Designing a nanobody against a DUF4168 domain-containing protein

The target is a DUF4168 domain-containing protein from Cyanobacteriota: MGKDSIRTLFLAVIIGFMSSSCAATKTNQCREIIEIANETVTEARTLTNGGQSSDPEAALLAADTMELAAEEMANLEITDEQLKQYQKDFMILYQDTARATRAFVKAYEKTDQRKLKQARKRLQKATAPESKLVTKINRYCVK

The starting nanobody, numbered sequentially along its chain, is: QVQLVESGGGLVQPGRSLRLSCAASGYIISLRNRAWYRQAPGKQRELVASISFRGYTLYADSVKGRFTISRDNGKNTVYLQMNSLKPEDTAVYYCNVLGRSYWGQGTQVTVSS

Backbone model:
Amino acid sequence: MGKDSIRTLFLAVIIGFMSSSCAATKTNQCREIIEIANETVTEARTLTNGGQSSDPEAALLAADTMELAAEEMANLEITDEQLKQYQKDFMILYQDTARATRAFVKAYEKTDQRKLKQARKRLQKATAPESKLVTKINRYCVK
Amino acid sequence: QVQLVESGGGLVQPGRSLRLSCAASGYIISLRNRAWYRQAPGKQRELVASISFRGYTLYADSVKGRFTISRDNGKNTVYLQMNSLKPEDTAVYYCNVLGRSYWGQGTQVTVSS
């Protein structure tokens, strides 16, 4: 029982020992990043009624969404060098947008027109990279 | 993987109350924005209520003042207190982690005489 059973198990382990990469493939890493991005946009649009809502609670829920999306993005195991850059770009996009959104709501609730103008500019700046970033990652991941 | 389990549905008379529960499992799920949706027969699924990890809430106009969403940090569970139920609240109720595509089986709520 012992010697022959041990040899059989030991041989099976040796024969079956193939390097299992700890890194996901480019395709899998693309999917993980794009899923977070699509889920974040879908949630933000749902909460804000496609951007038409004037309810400050909707904006705050969207800001919380983006803050958590940045953390989810940061936790992805990305080994592709180009995807690492997109991962970082999405993290910055979400963090900046969340902060700008909170500042806008704060200015809105205080009816401070000067700070509203400043906060609107900050929000525009924070979101400006989104369109190009989405285009770049889609083009990279389709290839 | 995230798993969401709804409970607390049932058949009730108009004007009565029900409390739905949504237990969730998974990494960081207790920090995510949580939501209740409903789908009546022949209708599209609609957002009923949502709550952020900071406690900000949003409600569909049709349920404002009657429904209250809440969460229990220690149990990774979200609740929907449904008061003053009307026949038009009849639907399958689903909980969801906002931005995720996971949907459970739902829980049936039927408001009828």

Every structure and binding effect described here is computed rather than measured.

The first step makes L31R in CDR1 and S52A in CDR2. The binder's Leu31 only grazes the target's Leu68, while Ser52 rests against the target's Leu61 and Asp64 and hydrogen-bonds to the latter. Versus the starting design, this variant is probably the weaker binder. It has no reliable pose, but alanine's lack of a hydroxyl for Asp64 may contribute.

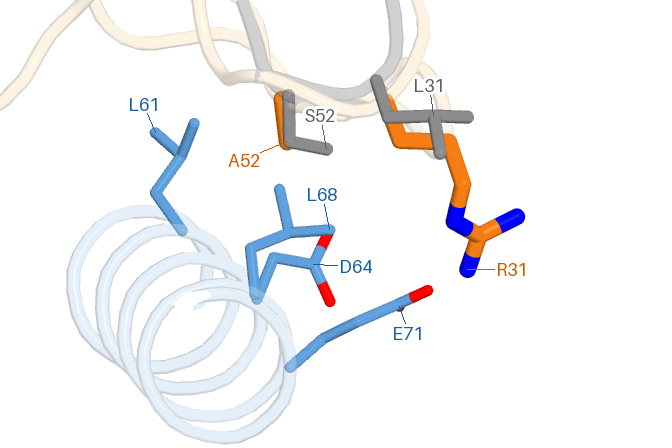
S52A and L31R laid onto the earlier pose near target Leu61, Asp64 and Leu68, with old side chains gray, new ones orange and target residues blue. The close-ups each come from a single predicted structure, whose polar contacts are dashed; some don't hold up in repeat predictions, and the text doesn't count them.

The next step combines S52K, Y56F and, in CDR3, L98R. Besides Ser52, these replace Tyr56, which lies against the target's Glu57, Leu60 and Asp64, and Leu98, which covers its Glu43 and Leu47. The substitutions are predicted to reduce affinity sharply. No dependable pose emerges, though long, charged side chains may fit poorly at the binder's positions 52 and 98.

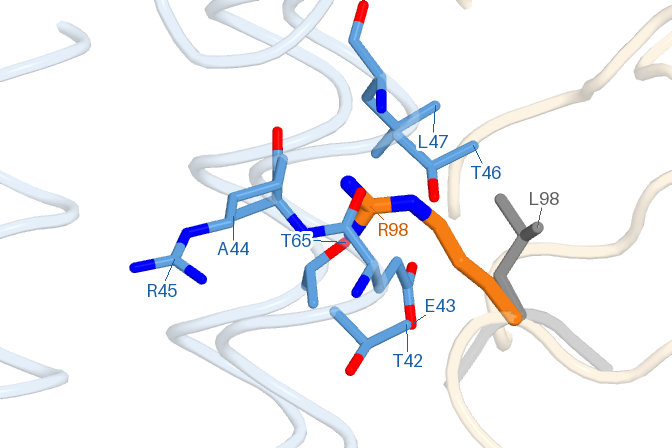
L98R laid onto the earlier pose near target Glu43, Thr46 and Leu47.

S50N, Y56I and L58F all fall in CDR2. Ser50 skims the target's Leu47 and Leu61, Tyr56 meets its Glu57, Leu60 and Asp64, and Leu58 sits against its Leu47 and Ala58. Judged against the starting design, the variant's predicted hold is much looser. Its placement is uncertain, and the three effects cannot be separated.

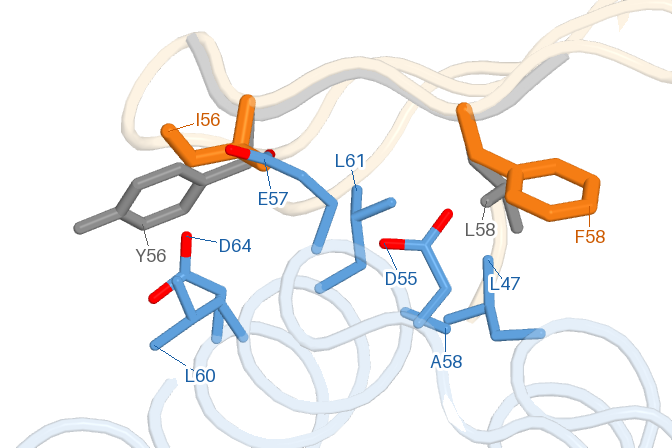
Y56I and L58F laid onto the earlier pose near target Leu47, Glu57, Ala58 and Leu60.

R32K changes a CDR1 arginine that forms salt bridges with the target's Glu43 and Glu72. The model says it weakens the interface, and offers no trustworthy pose. Since lysine keeps the charge, the likely loss is arginine's broad guanidinium group, which can span neighboring carboxylates.

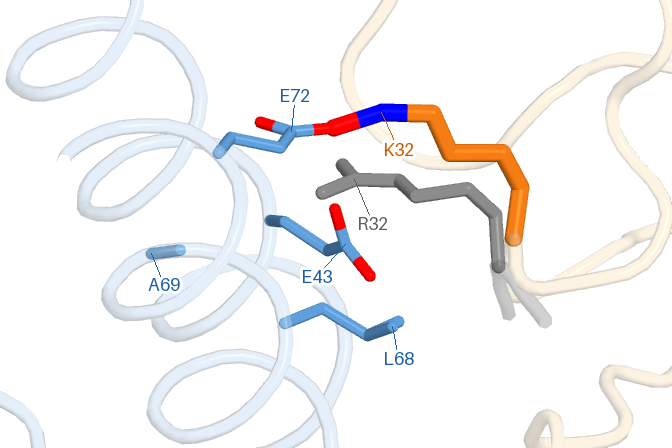
R32K near target Glu43, Leu68 and Glu72.

Y56E, L58K and L98Q replace side chains that lean on the target's Leu60, Ala58 and Leu47, respectively. Versus the starting design, this is probably a far weaker binder. The pose is unresolved, but the new glutamate could be repelled by the target's Glu57 and Asp64, and both leucines give way to polar groups beside nonpolar surface.

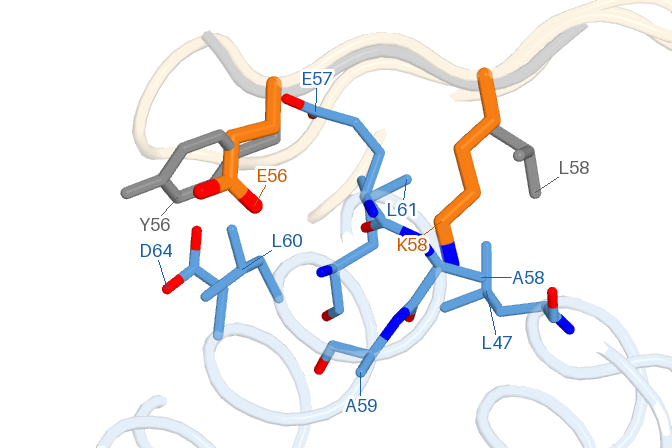
Y56E and L58K laid onto the earlier pose near target Glu57, Ala58, Leu60 and Asp64.

S50K alone lengthens the serine that lightly brushes the target's Leu47 and Leu61. The substitution is expected to reduce affinity. The variant cannot be placed with confidence; plausibly, a long, charged side chain finds neither room nor a partner by those leucines.

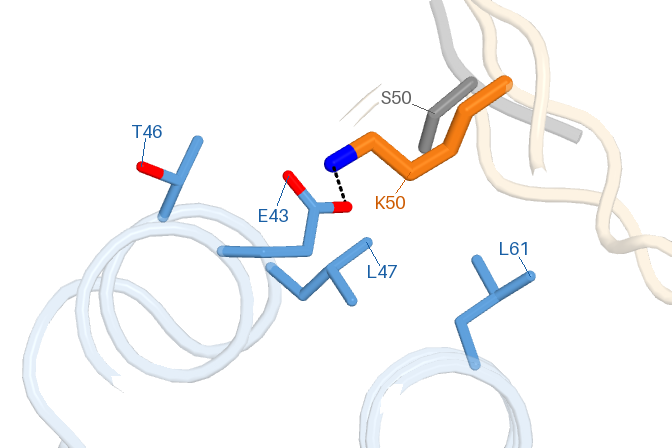
S50K near target Leu47 and Leu61.

S52N, F53M and R100H come next. Ser52 hydrogen-bonds to the target's Asp64, Phe53 lies over its Asp64 and Leu68, and Arg100 in CDR3 pairs with its Glu39. Against the starting design, the modelled hold is looser. With no firm pose, one possible cause is that histidine, mostly uncharged at neutral pH, is a poor salt-bridge partner.

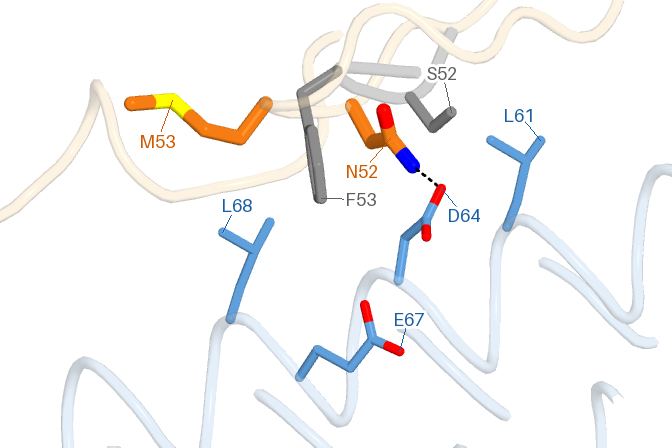
S52N and F53M near target Leu61, Asp64, Glu67 and Leu68.

R32A and S52E replace the binder's links to the target's Glu43 and Glu72 and to its Asp64. The model says the pair greatly weakens the interface. It yields no credible pose, but removing a positive charge and adding a negative one would both be expected to hurt against such acidic helices.

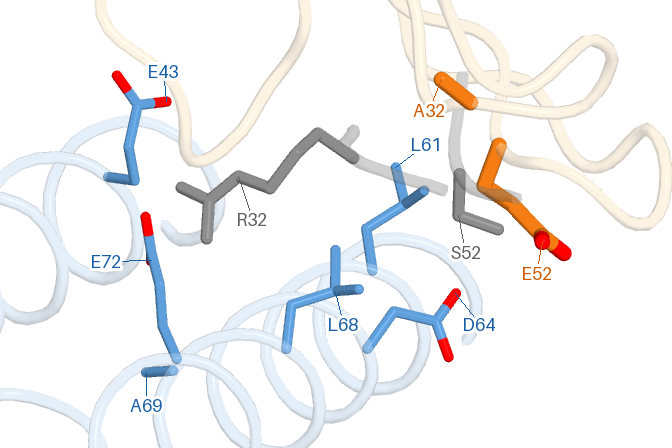
S52E and R32A near target Glu43, Asp64 and Glu72.

Y56Q and L98F exchange the tyrosine on the target's Glu57, Leu60 and Asp64 and the leucine on its Glu43 and Leu47. Versus the starting design, this is probably a much stronger binder, and it becomes the best design so far. Gln56 rests on the target's Leu60 and Leu61, and Phe98 keeps the leucine's partners. The binder's Ile29 gains contact with the target's Glu71, Glu72 and Asn75, while the binder's Arg32 loses its bridge to Glu72, Asn33 its hydrogen bond to Glu43, and Ser52 its packing against Leu61. A slimmer residue at 56 may let the loops reseat, although these mixed changes do not clearly explain the gain.

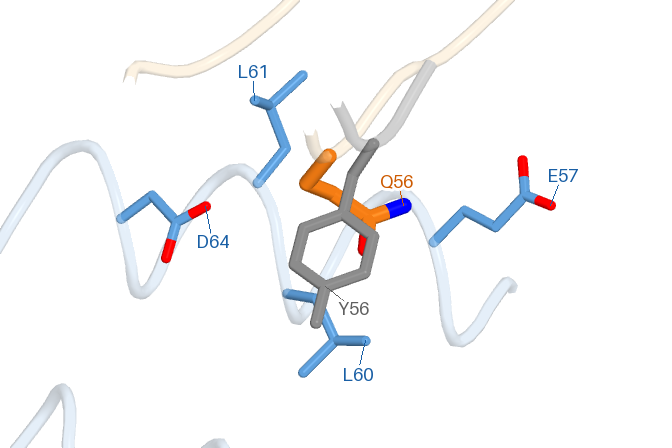
Y56Q near target Glu57, Leu60, Leu61 and Asp64.

On this new background come S30G, R54L and G99D. Ser30 hydrogen-bonds to the target's Glu72, and the Gly99 backbone to its Glu43. Arg54 bridges the target's Asp64 and Glu67, despite lying near its like-charged Arg102. The substitutions are predicted to reduce affinity steeply. No pose is convincing, but leucine cannot form salt bridges, and the new aspartate could be repelled by Glu43.

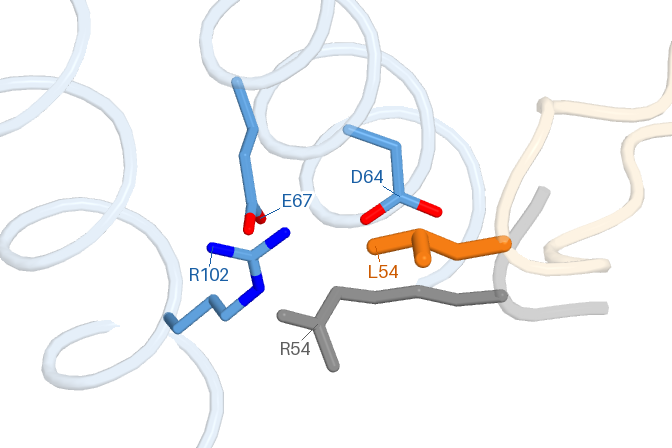
R54L near target Asp64, Glu67 and Arg102.

The following step makes N33T, Q56N and R100K. Asn33 hydrogen-bonds to the target's Thr65 and touches its Leu68, Gln56 lies on its Leu60 and Leu61, and Arg100 bridges its Glu39 and Glu72. Judged against the best design so far, the predicted hold is firmer, and all three are carried forward. Thr33 hydrogen-bonds to the target's Glu43, Asn56 to its Asp64 while still touching Leu60, and Lys100 pairs with its Glu39. The binder's Ile29 loses its recent contacts, but its Leu31 settles on the target's Leu68, and its Arg32 meets Glu39 and hydrogen-bonds to Thr40. Shorter polar side chains may line up better with the carboxylates, though no single substitution can take the credit.

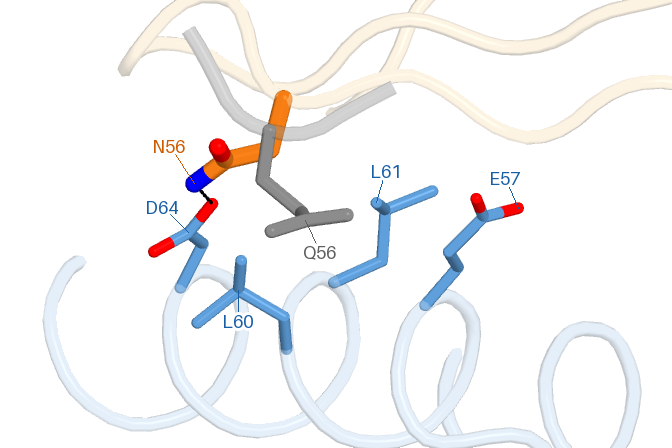
Q56N near target Glu57, Leu60, Leu61 and Asp64.

R54H and F98N replace the arginine bridging the target's Asp64 and Glu67 and the ring covering its Glu43, Thr46 and Leu47. The model says they severely weaken the interface, and leaves the pose in doubt. The pair likely gives up both charge pairing and nonpolar cover.

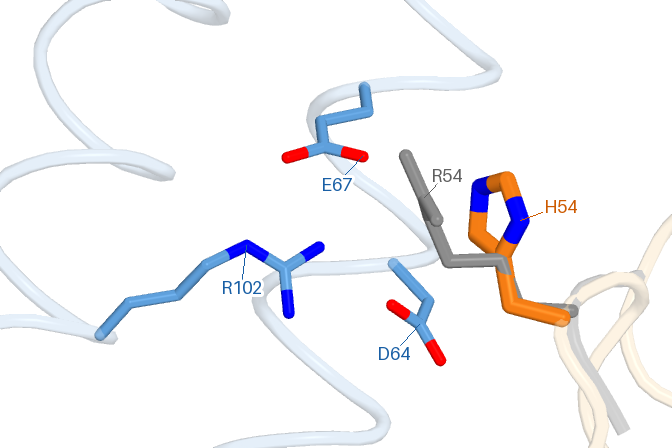
R54H near target Asp64, Glu67 and Arg102.

L58D and K100N alter a leucine now against the target's Glu57 and Ala58 and the lysine paired with its Glu39. Versus the best design so far, this is probably a much weaker binder. Although the pose is unreliable, aspartate would bring like charge toward Glu57, and asparagine offers Glu39 no counter-charge.

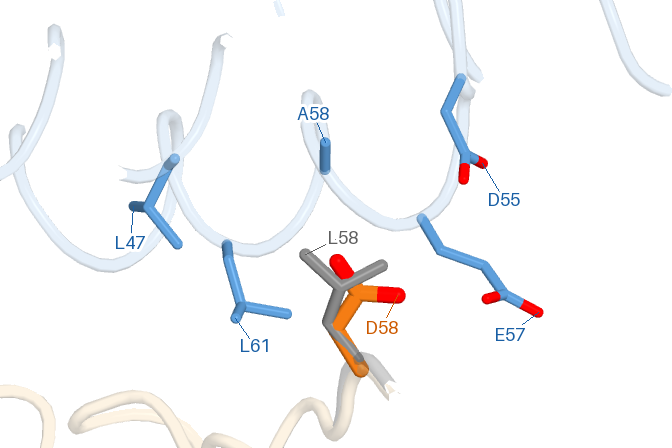
L58D laid onto the earlier pose near target Asp55, Glu57 and Ala58.

R32Y, L58I and F98R are tried together. Arg32 bridges the target's Glu43 and Glu72 and hydrogen-bonds to its Thr40, Leu58 touches its Glu57 and Ala58, and Phe98 covers its Glu43, Thr46 and Leu47. The substitutions are expected to reduce affinity greatly. There is no secure pose, but as with lysine and alanine, tyrosine probably cannot reproduce the network around Arg32.

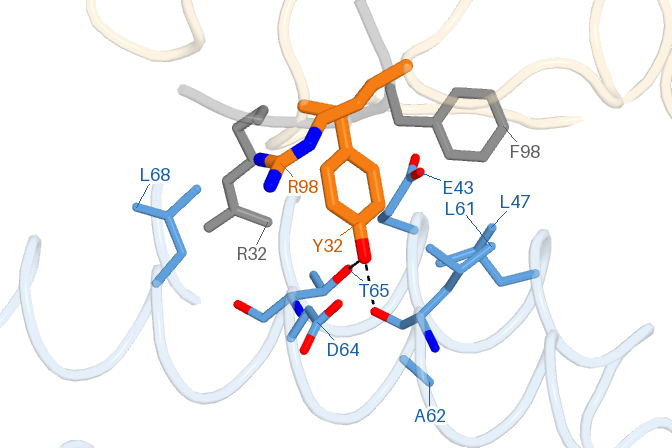
R32Y and F98R near target Glu43, Leu47 and Leu68.

S50K returns with S52V, replacing one serine near the target's Leu47 and Leu61 and another bonded to its Asp64. Against the best design so far, the computed hold is far looser. No clear pose results. Lysine at 50 was already unfavorable alone, and valine may add to the cost by lacking a hydroxyl.

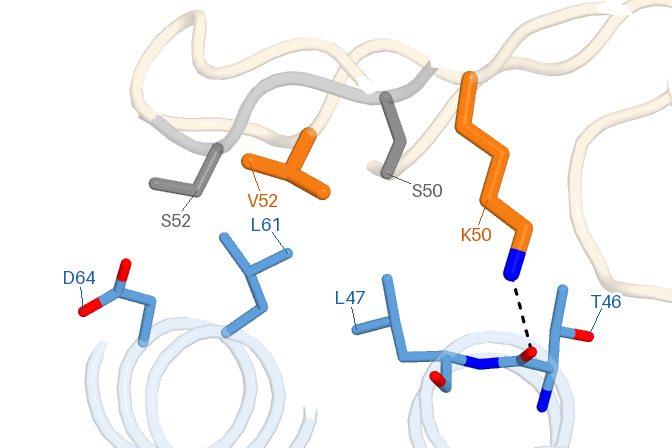
S52V and S50K near target Leu47, Leu61 and Asp64.

F98L restores the original leucine in place of the ring on the target's Glu43, Thr46 and Leu47. The model says it strengthens the interface, and the substitution is kept. Leucine touches the same residues, and the binder's Arg32 gains a salt bridge with the target's Glu39. The smaller nonpolar side chain may allow closer seating. This hints that Y56Q drove the earlier gain, though the background has since changed.

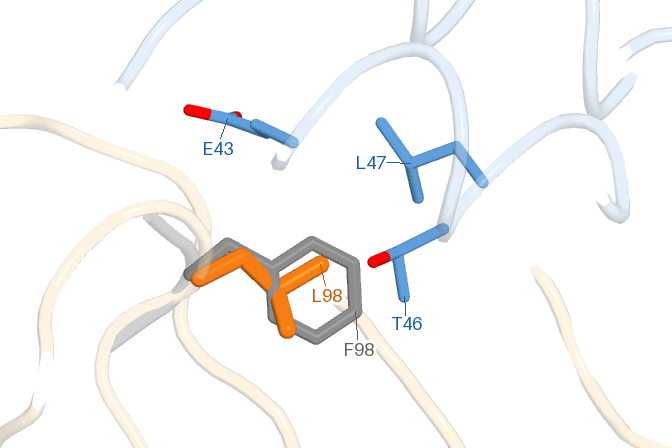
F98L near target Glu43, Thr46 and Leu47.

L98R, now on its own, replaces that leucine on the target's Glu43, Thr46 and Leu47. Versus the best design so far, the variant is probably a far weaker binder. Arginine still touches Glu43 and Leu47 but not Thr46. The binder also loses the hydrogen bond from Arg32 to the target's Thr40, the backbone bond from Thr33 to its Glu43, and the contact of Leu58 with its Glu57. This spot seems to need nonpolar packing, even with a glutamate next door.

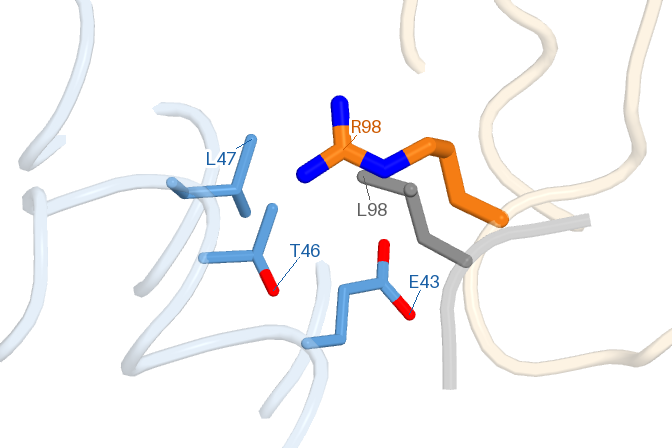
L98R near target Glu43, Thr46 and Leu47.

The best design overall differs from the start by N33T, Y56N and R100K, and is predicted to bind far better, with a confidently modelled interface: QVQLVESGGGLVQPGRSLRLSCAASGYIISLRTRAWYRQAPGKQRELVASISFRGNTLYADSVKGRFTISRDNGKNTVYLQMNSLKPEDTAVYYCNVLGKSYWGQGTQVTVSS

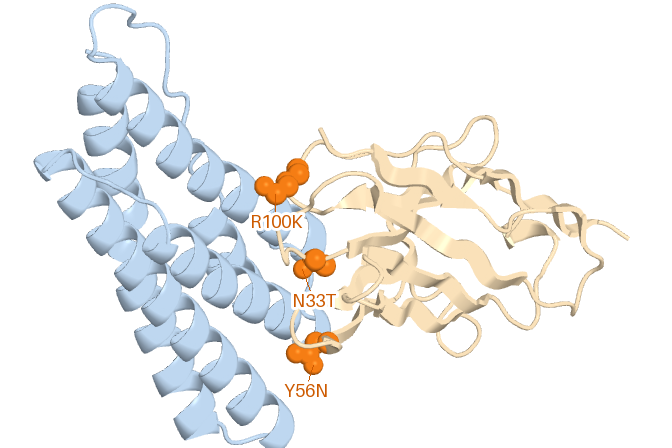
The final complex, with the target pale blue, the binder pale orange and side chains that differ from the start as orange spheres.

Against these acidic helices, the predictions favor well-placed positive charges: the binder's Arg32 for the target's Glu39, Glu43 and Glu72, Arg54 for its Asp64 and Glu67, and Lys100 for its Glu39. They also favor short hydrogen-bonding side chains, with the binder's Thr33 facing the target's Glu43, and Ser52 and Asn56 facing its Asp64. Nonpolar residues complete the interface: the binder's Leu98 lies on the target's Thr46 and Leu47, Leu58 on its Ala58 and Leu61, and Leu31 and Phe53 on its Leu68.

Single substitutions give the clearest guidance, which is to keep arginine at the binder's position 32, avoid lysine at 50, and prefer leucine to phenylalanine or arginine at 98. Combined substitutions suggest, less directly, avoiding acidic side chains at the interface, leaving Ser52 and Leu58 alone, and keeping the charges at 54 and 100.